A tyrosine sits on a strand of the target, touched by loops from both chains of an antibody Fv. That target is the sulfur carrier subunit of molybdopterin synthase from Moraxellaceae.

Target: MSQIIFEFYGRLGKLANESELSLPIETPIVLEQALQQLAELKPDLSENLERCACAIGDELVSRSMLVEANTRVALLPPVAGG

Starting antibody: VH: QVQLQESGPGLVKPSETLSLTCTVSGFSVSKAIWHWVRQAPGKGLEWLGVIFNNGNTDYNTPFTSRLTISVDTSKNQFSLKLSSVTAADTAVYYCARLRPTTFDHWGQGTLVTVSS VL: EIVLTQSPDFQSVTPKEKVTITCRASQSLGYELHWYQQKPDQSPKLLIKHISTLESGIPSRFSGSGSGTDFTLTINSLEAEDAATYYCQQSYGYPWTFGQGTKLEIK

Every structure and binding change here comes from a model's prediction, not from measurement. Numbering runs sequentially along each chain, and antibody residues are marked heavy or light. Each design makes one replacement in the parent, the best design so far.

## Design 1: heavy I33

Heavy I33 rests against target L60. We need a binder at least as good as the parent. Does I to T at position 33 clear that bar?

Prediction: No, it falls short. Threonine only grazes L60, and heavy F27 loses contact with target D58. A smaller, more polar side chain probably covers the leucine less well.

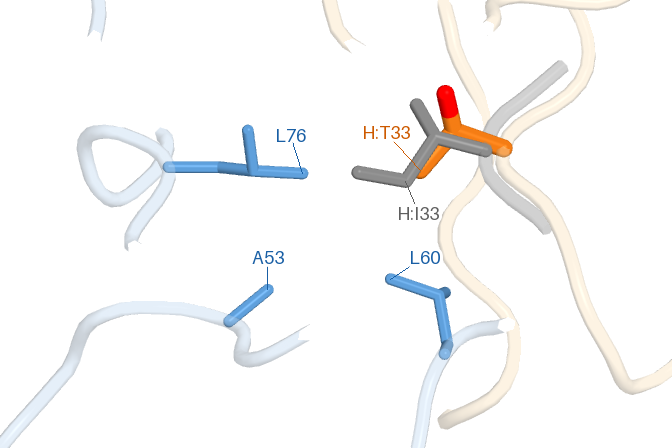
Heavy I to T at position 33, with the old side chain gray, the new one orange, and target A53, L60 and L76 blue. Each close-up shows one of several predicted models, with close polar atoms joined by dashes; the text follows the consensus of the predictions, so the two can differ.

## Design 2: heavy F27

Heavy F27 lies against target D58 and E59. Would F to R at position 27 change binding?

Prediction: Yes, it weakens. Arginine forms a salt bridge with target D58, as does heavy R97, but heavy R99 loses its own. The rearranged charges seem not to repay the lost aromatic packing.

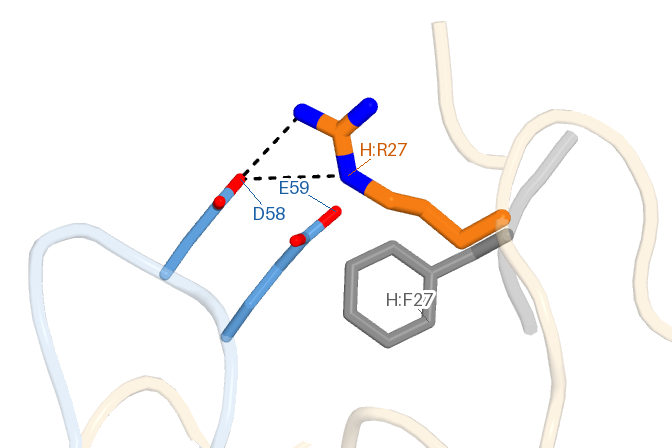
Heavy F to R at position 27, beside target D58 and E59.

## Design 3: heavy T101

Heavy T101 touches the target's tyrosine, Y9. Does T to S at position 101 improve the fit?

Prediction: Yes, binding improves greatly, and this becomes the parent. Serine keeps the hydroxyl, drops a methyl group and only brushes Y9. The contacts do not explain the gain.

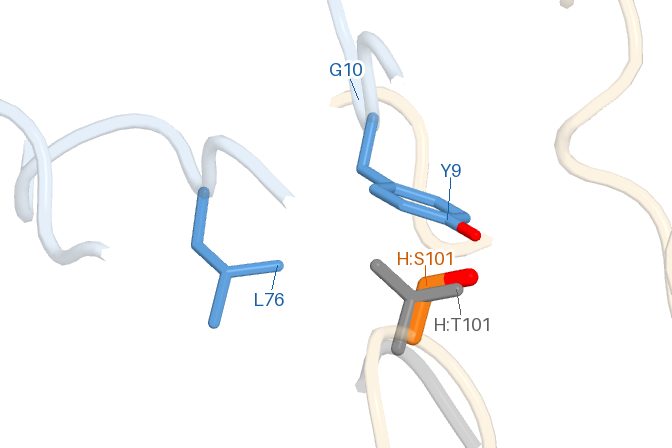
Heavy T to S at position 101, near target Y9, G10 and L76.

## Design 4: heavy K31

Heavy K31 leans on target E59 and shares a backbone hydrogen bond with target L60. With K to S at position 31, would the antibody lose grip?

Prediction: Yes, its grip loosens. Serine keeps both contacts, but lysine's positive charge may better suit the acidic E59.

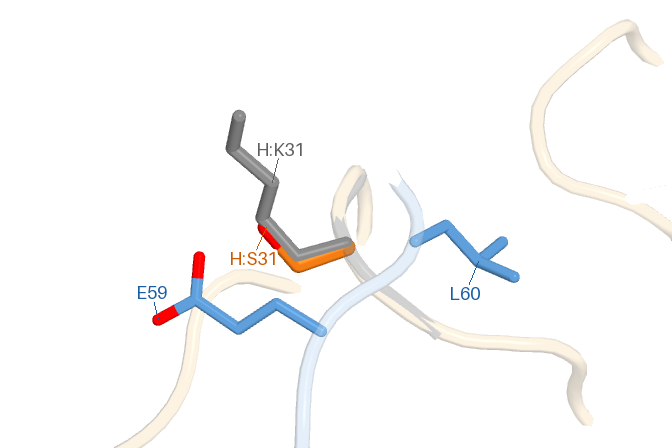
Heavy K to S at position 31, beside target E59 and L60.

## Design 5: heavy F52

Heavy F52 covers target A53 and V79. Is F to V at position 52 at least as good as the parent?

Prediction: Yes, it roughly matches the parent, which we keep. Valine holds V79 but leaves A53, and heavy D58 slips off V79. New contacts, heavy V50 with target V79 and heavy N56 with target G81, may compensate.

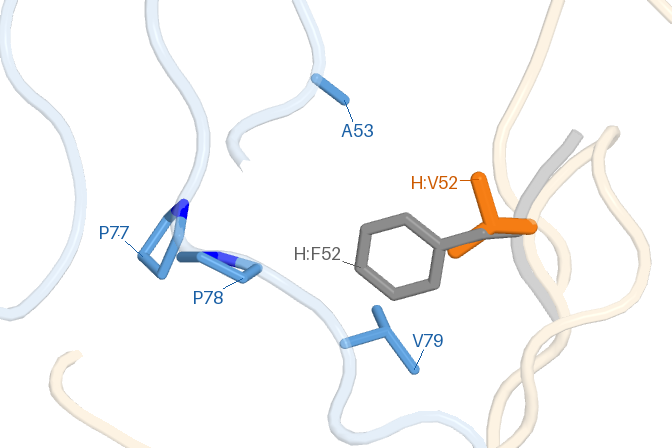
Heavy F to V at position 52, with target A53, P77, P78 and V79.

## Design 6: heavy D58

The antibody's own D58, on the heavy chain, meets target V79. Would D to V at position 58 make any difference?

Prediction: Yes, binding is much weaker. Valine still meets V79, and heavy P100 gains target L76, but heavy F52 loses target A53. Matching two hydrophobic residues may thus come at the cost of neighboring packing.

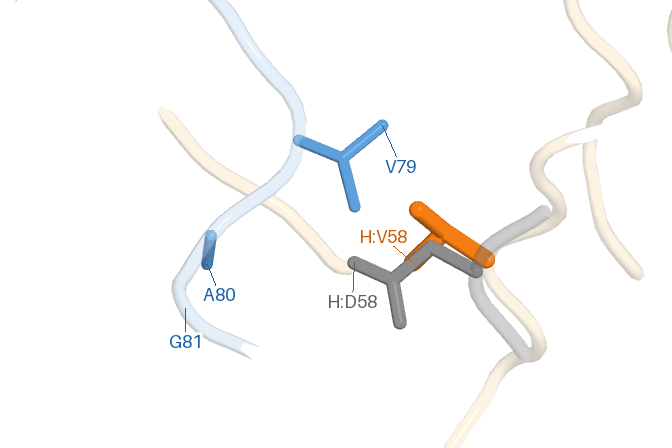
Heavy D to V at position 58, near target V79, A80 and G81.

## Design 7: light E32

Light E32 sits against target Y9 and G10, hydrogen bonding to the G10 backbone. Does E to Q at position 32 improve complementarity?

Prediction: No, binding worsens sharply. The model cannot place this complex reliably, so we have no contacts to read. Perhaps the backbone bond needs a carboxylate, a stronger acceptor than an amide.

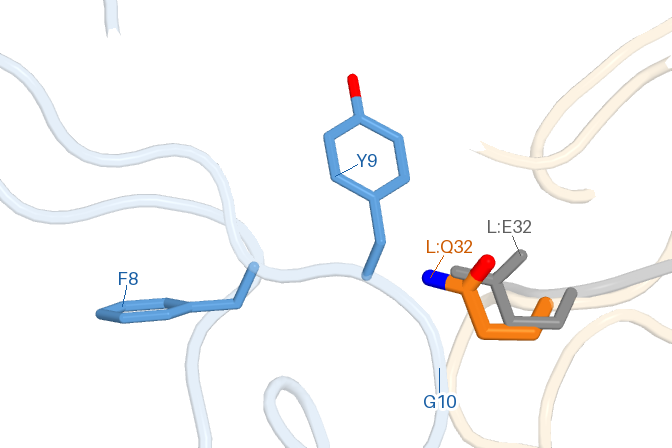
Light E to Q at position 32, with target F8, Y9 and G10.

## Design 8: light Y94

Light Y94 presses on target V79. Would Y to I at position 94 cost the antibody grip?

Prediction: Yes, a great deal. Isoleucine finds no lasting contact with the target, although heavy P100 picks up target L76. Reaching V79 from here probably takes the longer aromatic side chain.

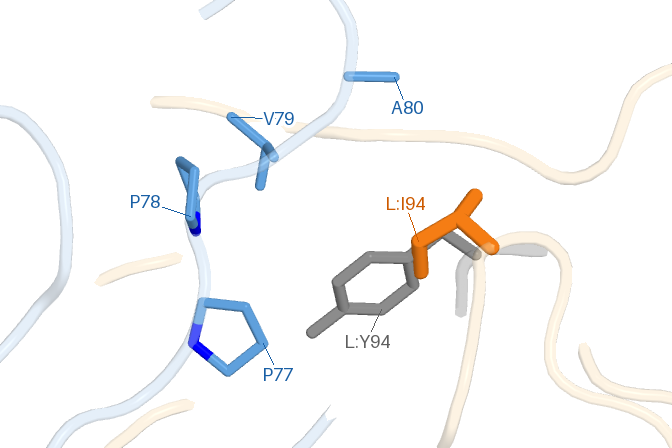
Light Y to I at position 94, near target P77, P78, V79 and A80.

## Design 9: light G30

Light G30 makes no consistent contact with the target. Does G to I at position 30 measure up to the parent?

Prediction: Yes, and surpasses it, so we carry it forward. Isoleucine lies against target K14, plausibly using the lysine's hydrocarbon stem. The neighbors may help too: light Y31 gains a hydrogen bond to the target F8 backbone, and light Y92 now touches target G10.

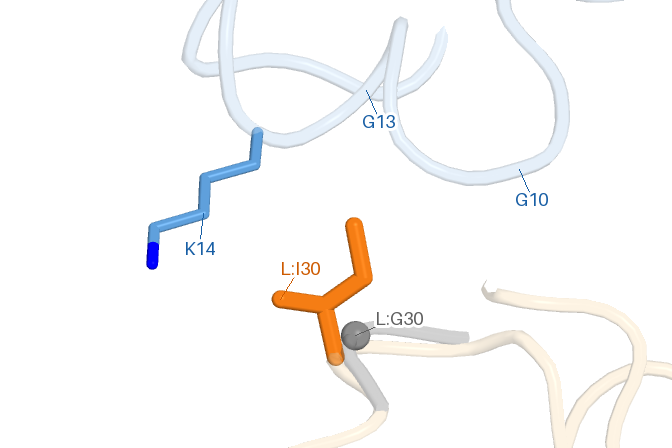
Light G to I at position 30, beside target G10, G13 and K14.

## Design 10: light Y92

Light Y92 spans target G10, R11 and K14, with a backbone hydrogen bond to R11. Would Y to S at position 92 alter binding?

Prediction: Yes, it becomes far weaker. Serine keeps the backbone bond and adds a hydrogen bond to K14, but the ring's packing disappears, and light H50 leaves target Y9. The added bond apparently cannot replace that surface.

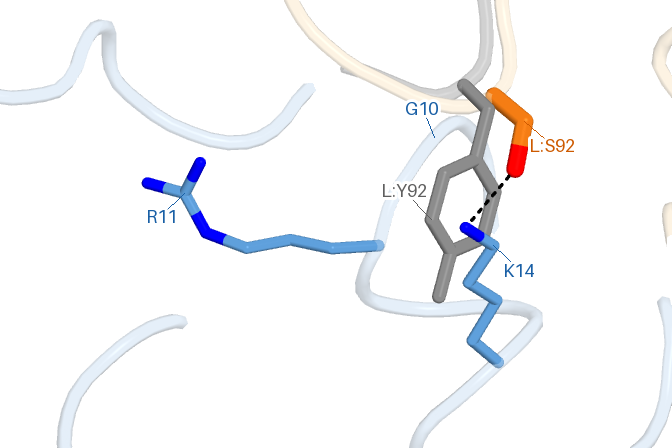
Light Y to S at position 92, with target G10, R11 and K14.

## Design 11: heavy N53

Heavy N53 contacts target L60. Does N to D at position 53 make a better interface?

Prediction: No, binding is essentially unchanged, and the parent stays. Aspartate also contacts L60, suggesting that its similar shape matters more here than its charge.

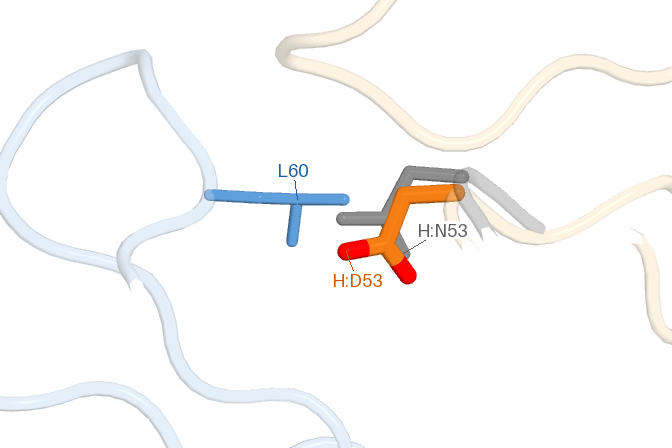
Heavy N to D at position 53, beside target L60.

## Design 12: heavy F52

Return to heavy F52, over target A53 and V79. Would F to P at position 52 loosen the hold?

Prediction: Yes, severely. Proline keeps only V79, but so does valine, which is tolerated in an earlier parent. Proline brings no compensating contacts, and its constrained backbone may distort the loop.

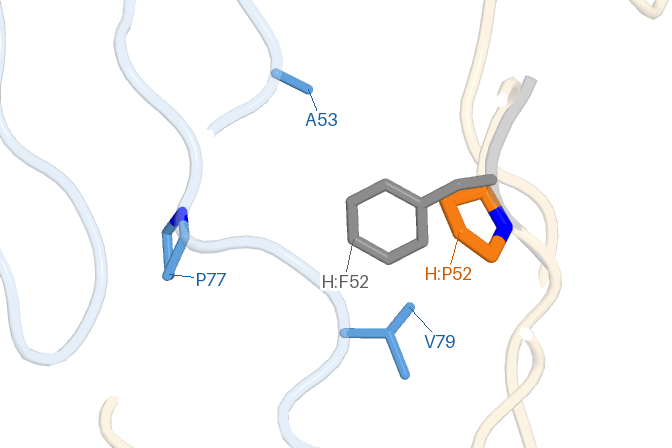
Heavy F to P at position 52, near target A53, P77 and V79.

## Design 13: light Y92

Recall that light Y92 covers target G10, R11 and K14 and bonds to the R11 backbone. Can Y to P at position 92 equal the parent?

Prediction: No, it falls far short. No trustworthy arrangement of the complex emerges. Proline removes the aromatic ring and the backbone NH, and either loss could matter.

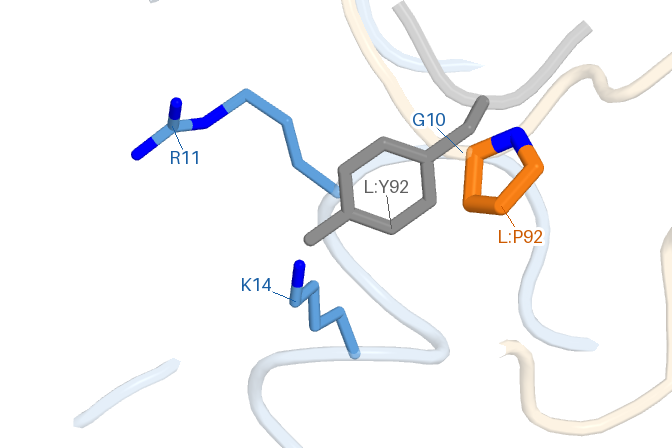
Light Y to P at position 92, with target G10, R11 and K14.

## Design 14: heavy V50

Heavy V50 only skims target V79. Would V to T at position 50 leave the antibody binding any differently?

Prediction: Yes, much more weakly. The model is unsure how the partners meet, so contacts offer no explanation. One guess is that the hydroxyl unsettles nonpolar packing beneath the binding loops.

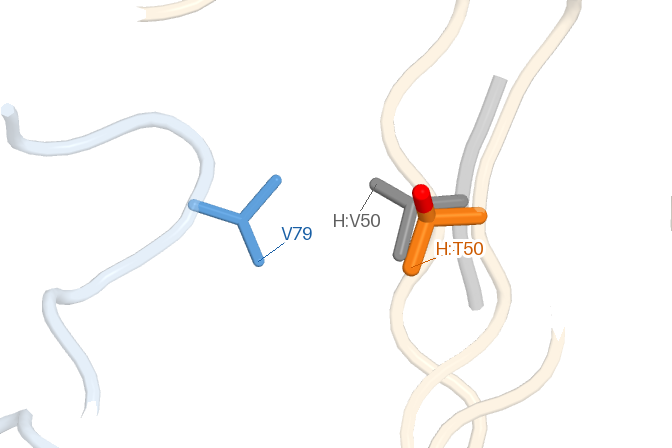
Heavy V to T at position 50, near target V79.

## Design 15: heavy P100

Heavy P100 rests on target Y9. Does P to K at position 100 suit the target better?

Prediction: Yes, binding improves, giving us a new parent. Lysine keeps Y9, reaches target A74 and forms a salt bridge with target E7, while heavy F52 gains target P78. Its long stem and charged tip probably both contribute.

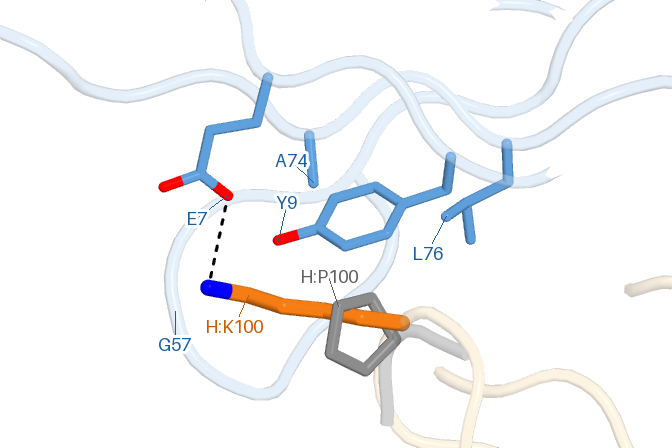
Heavy P to K at position 100, with target E7, Y9, G57, A74 and L76.

## Design 16: heavy K100

Heavy K100 pairs with target E7 and lies along target Y9 and A74. With K to V at position 100, would the grip slacken?

Prediction: Yes, greatly. Valine retains only Y9. Heavy F27, heavy S101 and light Y31 also lose target D58, Y9 and G13, respectively. Like proline, valine seems to lack the reach and charge this spot rewards.

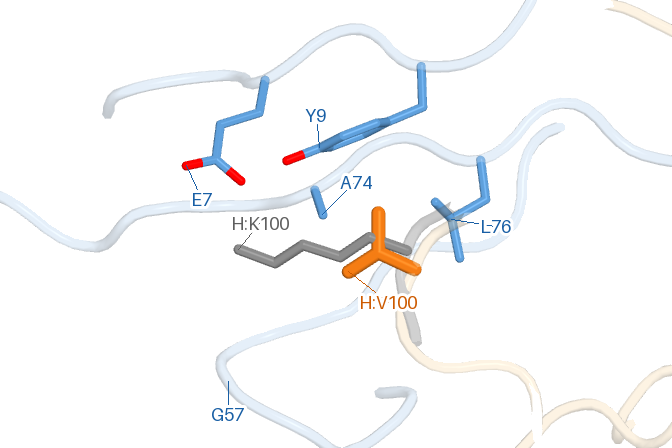
Heavy K to V at position 100, with target E7, Y9, G57, A74 and L76.

## Design 17: heavy N53

Heavy N53 still touches target L60. Does N to W at position 53 meet the parent's standard?

Prediction: No, it misses by a wide margin. Tryptophan reaches both L60 and target A53, but heavy F52 loses A53 and heavy S101 loses target Y9. Since aspartate is tolerated, crowding is the likely trouble.

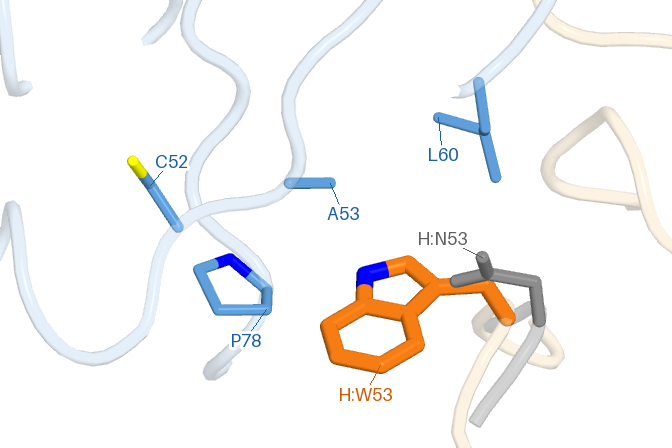
Heavy N to W at position 53, near target C52, A53, L60 and P78.

## What the target wants

The best design overall is: VH: QVQLQESGPGLVKPSETLSLTCTVSGFSVSKAIWHWVRQAPGKGLEWLGVIFNNGNTDYNTPFTSRLTISVDTSKNQFSLKLSSVTAADTAVYYCARLRKSTFDHWGQGTLVTVSS VL: EIVLTQSPDFQSVTPKEKVTITCRASQSLIYELHWYQQKPDQSPKLLIKHISTLESGIPSRFSGSGSGTDFTLTINSLEAEDAATYYCQQSYGYPWTFGQGTKLEIK

It carries heavy T to S at position 101, light G to I at position 30, and heavy P to K at position 100. Its interface is modelled with confidence, and its predicted binding is far better than the starting antibody's.

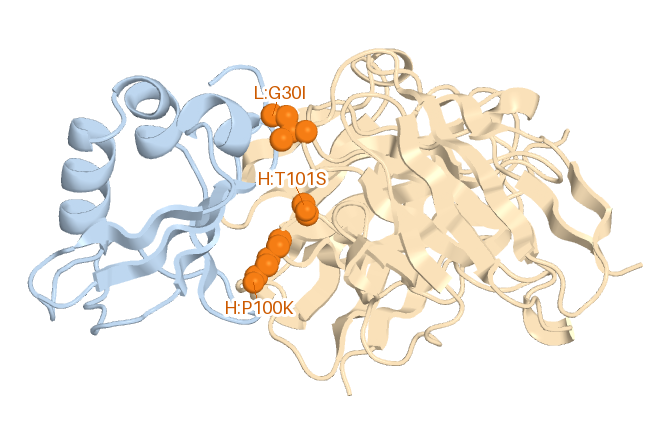
The final complex, with the target pale blue, the antibody pale orange, and side chains that differ from the start as orange spheres.

Around target Y9, the predictions favor a small serine at heavy 101, a long positive side chain at heavy 100 to reach target E7, and glutamate at light 32 for the target G10 backbone. Beside target K14, they favor a hydrophobic side chain at light 30 and an aromatic ring at light 92.

At target V79, they favor keeping light Y94, heavy V50 and heavy D58, with phenylalanine or valine at heavy 52. Target L60 is best served by isoleucine at heavy 33 and a compact asparagine or aspartate at heavy 53, and the acidic target pair D58 and E59 by heavy F27 and K31.

The predictions argue against proline at heavy 52 or light 92, bulk at heavy 53, and trading the aromatic packing of heavy F27 or light Y92 for a polar bond. Even replacements of nearly identical shape, at light 32 and heavy 50, carry a large predicted cost.